# Mutating a helical minibinder against a VRR-NUC domain-containing protein

The starting design is a 91-residue minibinder that lays two helices and their connecting loop against a VRR-NUC domain-containing protein from Enterobacteriaceae. Every structure and outcome here is predicted, and none is measured.

Target sequence: MASVIARLEQDLAPSVHAKALTQLANKPELLKGNYEHWDQVRYFDFMHRKHREIYELLHATPNGGARSDKVGFDMKAEGQKKGYPDATLDAARGVYHGLRLELKFGKGRPTPEQLEWQQRLREQGYCYEIVVGWEMMVKMTLRYWLLEPGQSISTD

Starting design: SGLTPEEREARMAELRAQIAVLEAQIARNEARMDSIEAQMFARAEAGRGDEEEPHEIYMVALMKTQKRTKNHKRELLEKARELQILEEEAQ

Co-folded model of the target and the binder:
């Protein structure tokens, strides 16, 4: 009983991702016009539930959004830059120093700043991929995680 | 305590039966989430993962199933805690 109780207590502690997703159960209309946001939340929820070891090395870059002009200015003054990837996996795999991911949904296209970051990061030995949808983001993450020393991601 | 040894053993048996039912429900709900996620992965692999209406249907179905699973786990935890107390009293 003690080990079952401890596991259940852990499972029932809500992650911030699970809390956010509860809003969709109550108001599905929140998806409209925000599919990229909710896909990123779903990605982090899935990784937290299914791949906790990887999740502990994942980090999201703060994105734009409704912010005061002072907060936006302070972030830029502190070095935040336009177009930096949405997610960072700080694990060296294959020939790479780490993984950087940009998430898109539907008609979303990379900005010029995002493409410039892709080139720069790839030149520095990072794996940088632009993926459409949380599902492909998961697949790319798992493919990267499983790279053996000396392996690279196909550029096809 | 409030329970005779016979009443305690009957309650423990009842709790074990209820725990087994909840465990089966949780397993079914977790399998349903895996199935919904597999369908979403398959659609994304086919290049159709960003079709808005089907995407919304899958996202909502996942959330409803996650909520049901959480509710069953909460109930299971309550029964597991009661069973643990009765097991300790029986020693």

On binder helix 1, M40, F41 and A44 cover the target's surface around W134 and E135, while D34, E37 and E45 form salt bridges with target K50, R49 and K139. Binder D50, in the loop, meets target F105, G106 and V132. Helix 2 runs past the target's Y35, L31 and R42 to its N-terminal helix, around I5, L8 and L12.

Each trial mutates the binder and is compared with the baseline, the best design so far.

## Trial 1: Q84Y

What happens when a glutamine near the end of helix 2 becomes aromatic?

Prediction: Computed binding stays about level. Q84 touches target M1 and I5, and tyrosine keeps both while reaching A2. Elsewhere, binder K67 gains a hydrogen bond to target N26, and binder D50 loses one to the backbone of target G106. Extra surface at this edge seems to offer little, and Q84 stays.

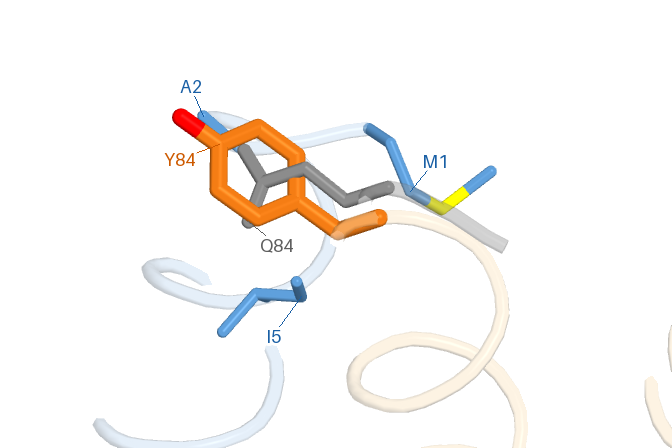
Q84Y beside target M1, A2 and I5, with the old side chain gray, the new one orange and target residues blue. The close-ups each come from a single predicted structure, whose polar contacts are dashed; some don't hold up in repeat predictions, and the text doesn't count them.

## Trial 2: A44V

How does a branched side chain fare in place of alanine on helix 1?

Prediction: There is no real change in computed binding. Valine lies against target E135 and M136, just as alanine does, so it appears to fit without finding new partners. Binder D50 loses its contact with target F105. The baseline keeps A44.

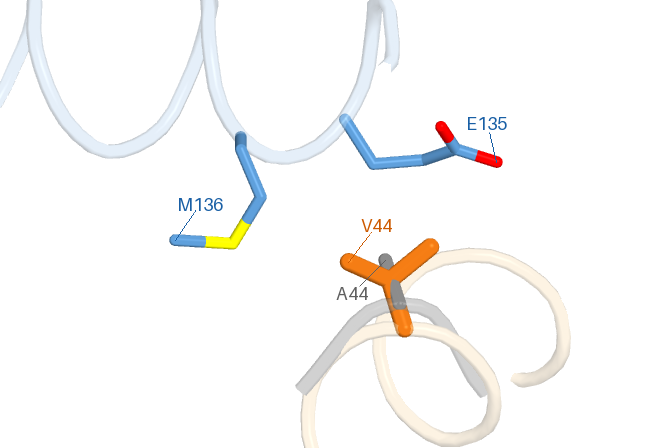
A44V with target E135 and M136.

## Trial 3: F41Y

What does adding a hydroxyl to this helix 1 ring do?

Prediction: Computed binding holds roughly steady. Tyrosine keeps phenylalanine's contacts with target W134, E135 and V138, but gives up F46 and K139. The binder's salt bridges to target K50 and R49 also disappear, while binder M63 and K67 gain contacts. Gains may offset losses, and F41 remains.

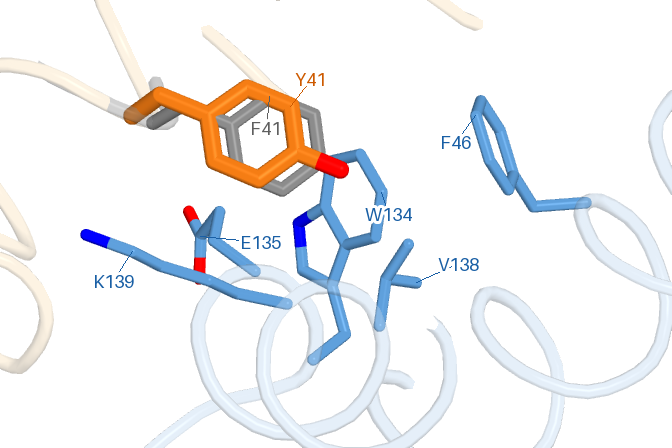
F41Y among target F46, W134, E135, V138 and K139.

## Trial 4: E56D

What follows from shortening an acidic side chain early in helix 2?

Prediction: Computed binding is essentially unchanged. Glutamate rests on target L31. Aspartate does too, adding a salt bridge to target K32 and a hydrogen bond to Y35, while binder V60 leaves target P28. The new polar bonds may only repay the cost of shedding water. The mutation is not kept.

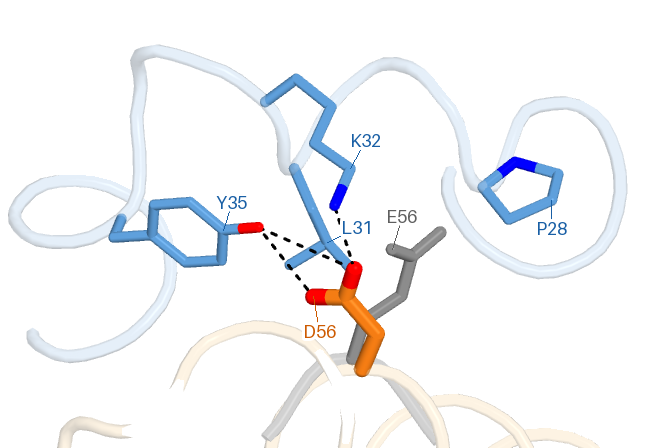
E56D near target P28, L31, K32 and Y35.

## Trial 5: A44L and A80N

How does the design respond to enlarging an alanine on each helix?

Prediction: Computed binding goes down sharply. Leucine retains the contacts of A44 with target E135 and M136. Asparagine only grazes target V4, I5 and L8, whereas A80 sits against I5. Leucine may crowd a site that tolerates valine, or the polar amide may suit its hydrophobic surroundings poorly. The trial cannot separate these possibilities, and both alanines stay.

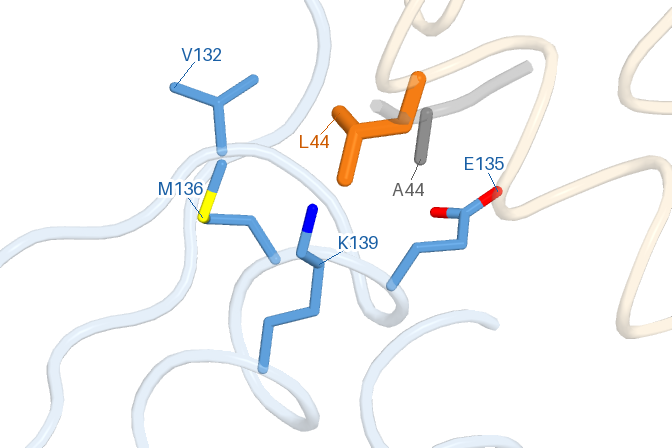
A44L with target V132, E135, M136 and K139.

## Trial 6: K73R

What comes of exchanging one positive side chain for another on helix 2?

Prediction: Computed binding goes up. Lysine touches target L8 and L12 and forms a salt bridge with D11. Arginine keeps the bridge and L12 but leaves L8. Its broad guanidinium group might pair better with the aspartate, though the contacts alone do not explain the gain. K73R joins the baseline.

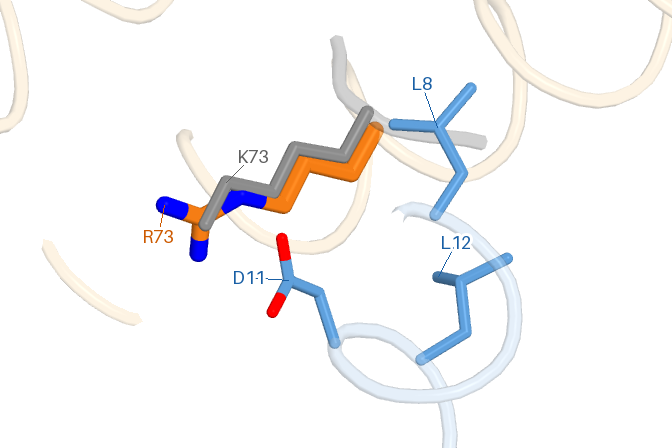
K73R beside target L8, D11 and L12.

## Trial 7: E52Q and E56P

What if two glutamates early in helix 2 become glutamine and proline?

Prediction: Computed binding goes down a long way. In this baseline, binder E52 touches target Y35, and E56 touches L31 and forms a salt bridge with K32. Neither replacement holds a lasting contact. Proline lacks the backbone hydrogen that helices use for bonding, making it a plausible culprit, but it is not tested alone. Both mutations are dropped.

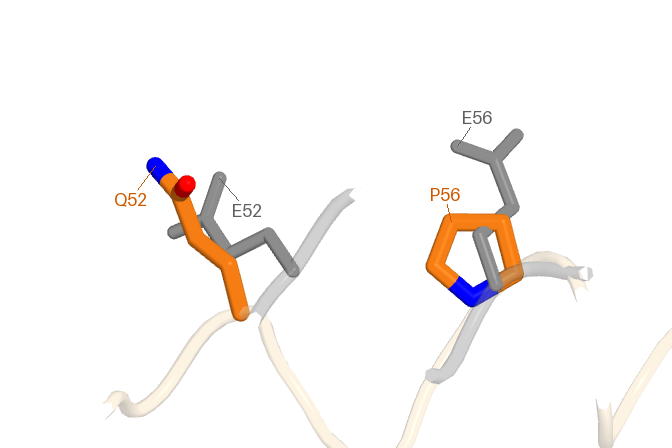
E56P and E52Q, with the old binder overlaid on the new pose and no target residue near enough to draw.

## Trial 8: M40H

How does histidine compare with methionine on helix 1?

Prediction: The result is a large drop in computed binding. Methionine lies across target W134 and E135. Histidine hydrogen-bonds to E135 but loses W134, and binder A44 and D50 also shed contacts. A rigid, polar ring seems a poor substitute for a flexible, hydrophobic chain here. M40 stays.

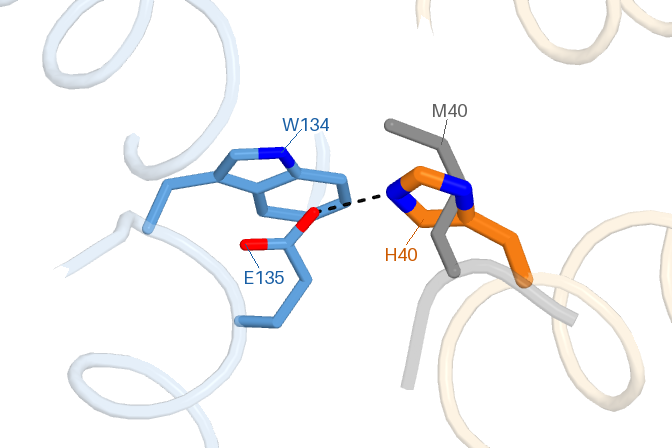
M40H with target W134 and E135.

## Trial 9: M40L

What about leucine at the same position?

Prediction: Computed binding goes down, though less than with histidine. Leucine keeps both of methionine's partners, target W134 and E135, while binder D50 loses target F105 and V132, and binder M59 loses target L31. Hydrophobicity alone appears insufficient, and methionine's unbranched shape may fit better. The baseline is unchanged.

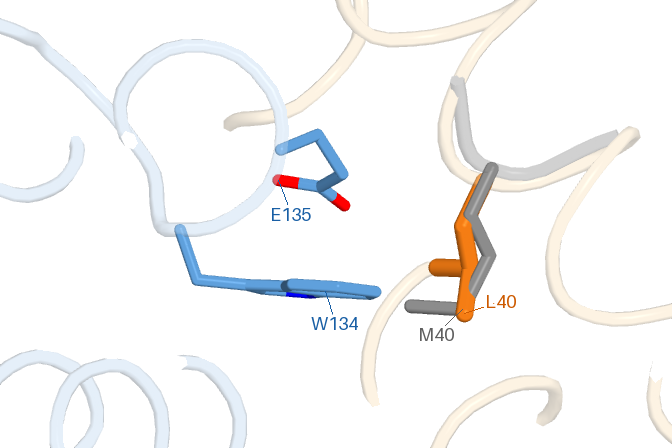
M40L with target W134 and E135.

## Trial 10: E52Q and Q66R

What is the effect of removing a negative charge from helix 2 and adding a positive one farther along?

Prediction: Computed binding goes down. Q52 keeps the glutamate's contact with target Y35 and adds a hydrogen bond to it. Binder Q66 hydrogen-bonds to both target R42 and D45. Arginine instead touches target A18 and forms a salt bridge with D45, but loses R42 and approaches the positive R49. A neutral amide may suit these mixed charges better, although E52Q could contribute. Neither is kept.

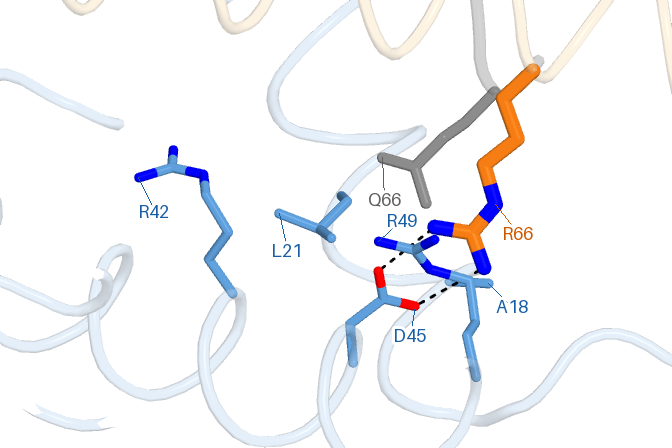
Q66R among target A18, L21, R42, D45 and R49.

## Trial 11: E37P and E87K

How does the binder fare with proline in helix 1 and a reversed charge near its C-terminus?

Prediction: Computed binding goes down steeply, and the complex can no longer be modelled reliably. In the baseline, binder E37 rests on target F46 and pairs with R49, while E87 only brushes target M1. Proline cannot form that salt bridge and may bend the helix. It is the likelier cause, but the new contacts are unknown and neither mutation is isolated. Both are dropped.

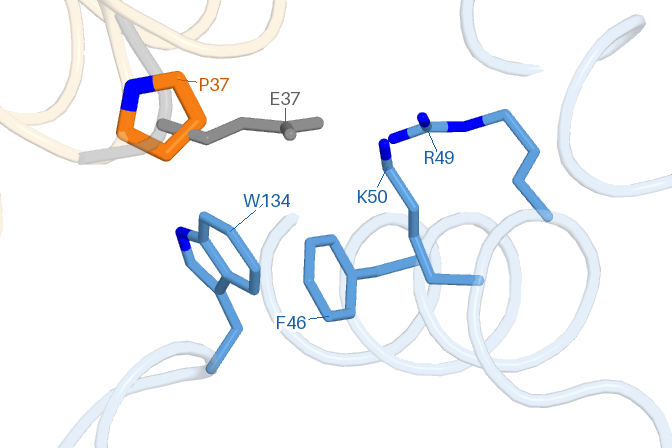
E37P near target F46, R49, K50 and W134, with the variant overlaid on the earlier design's pose.

## Trial 12: E56V and R73F

What happens when two charged residues on helix 2 turn hydrophobic?

Prediction: Computed binding goes up. Valine gives up the salt bridge of E56 with target K32, keeps L31 and adds Y35. Phenylalanine gives up the bridge of R73 with target D11 and spreads across L8, E9, L12, A13 and P14. Binder K70 also reaches target P14. Covering nonpolar surface plausibly outweighs the lost charge pairs, though the credit cannot be divided. Both mutations enter the baseline.

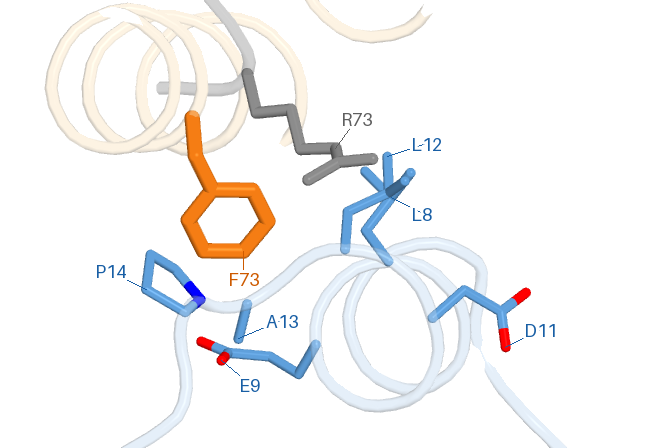
R73F with target L8, E9, D11, L12, A13 and P14.

## Trial 13: K64R and F73K

What if position 73 returns to lysine while another helix 2 lysine becomes arginine?

Prediction: Computed binding goes down heavily. Position 64 has no persistent target contact with either side chain. K73 restores the salt bridge to target D11 and keeps L8 and L12, but loses the ring's contacts with E9, A13 and P14. This points to the value of F73, although an indirect effect of K64R remains possible. The baseline stands.

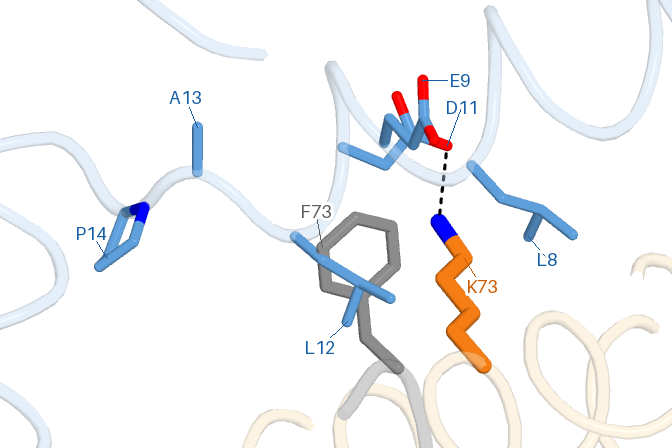
F73K with target L8, E9, D11, L12, A13 and P14.

## Trial 14: M40H and F73K

How do histidine on helix 1 and lysine on helix 2 behave together?

Prediction: Computed binding suffers a large fall. H40 keeps methionine's partners, target W134 and E135, and hydrogen-bonds to E135. K73 again trades the ring's broad coverage for a salt bridge to target D11. Since M40H alone is costly in trial 8, this says little about position 73. Neither mutation is kept.

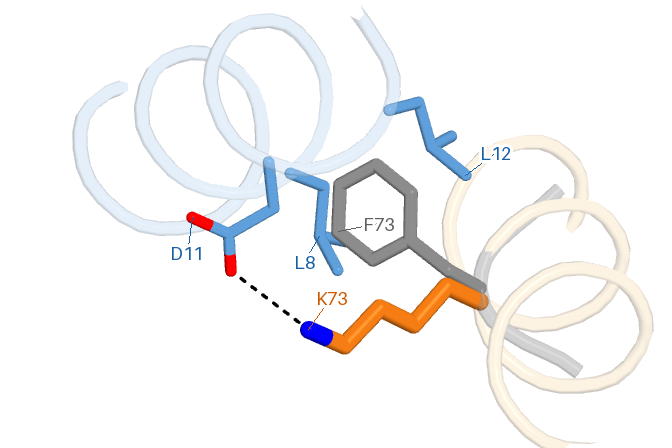
F73K beside target L8, D11 and L12, with the old binder overlaid on the new pose.

## Trial 15: M40H

What does histidine do alone, now that the baseline carries V56 and F73?

Prediction: Again, computed binding goes down sharply. Histidine touches target W134 and E135, as methionine does, and hydrogen-bonds to E135. However, the binder shifts, and its E37, V56 and M59 lose target W134, Y35 and L31, respectively. Because W134 still meets H40, poor fit or polarity seems a better explanation than any single missing contact. M40 remains.

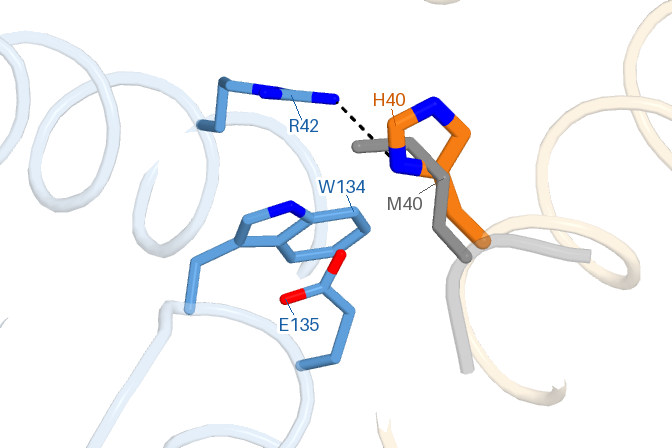
M40H with target R42, W134 and E135.

## Trial 16: F41L

What happens when leucine replaces the aromatic ring on helix 1?

Prediction: Computed binding goes down. Phenylalanine spans target F46, W134, E135, V138 and K139, whereas leucine reaches only E135. Given that tyrosine is tolerated, this site probably needs the breadth of an aromatic ring. F41 stays.

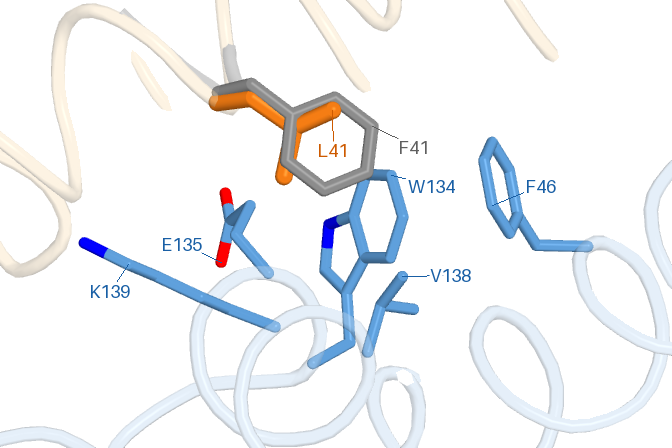
F41L among target F46, W134, E135, V138 and K139.

## What this target wants from a binder

The best design comes from trial 12 and differs from the start by E56V and K73F. Its computed binding is far higher, and its interface is modelled with confidence.

Final design: SGLTPEEREARMAELRAQIAVLEAQIARNEARMDSIEAQMFARAEAGRGDEEEPHVIYMVALMKTQKRTKNHFRELLEKARELQILEEEAQ

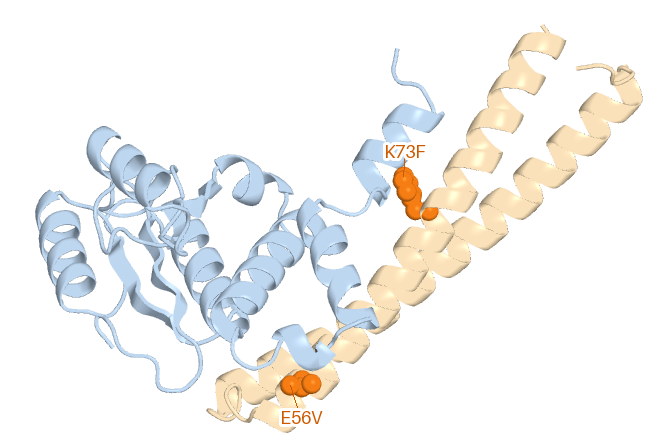
The final complex, with the target pale blue, the binder pale orange and the side chains that differ from the start as orange spheres.

On helix 1, the predictions favor methionine at 40 and an aromatic ring at 41, against the target's W134 region. Alanine or valine suits 44. The acidic D34, E37 and E45 complement target K50, R49 and K139, though none is tested alone.

On helix 2, they favor the combination of V56, against target L31 and Y35, and F73, across the target's patch from L8 to P14. Neutral Q66 appears suited to target R42 and D45. Binder H55, M59 and M63 line the middle of the interface but are untested.

The predictions argue against histidine or leucine at 40 and leucine at 41. Evidence from paired mutations also cautions against proline in either helix, arginine at 66, a return to lysine at 73, and L44 together with N80. Overall, they favor well-fitted hydrophobic side chains over simply adding hydrogen bonds or salt bridges.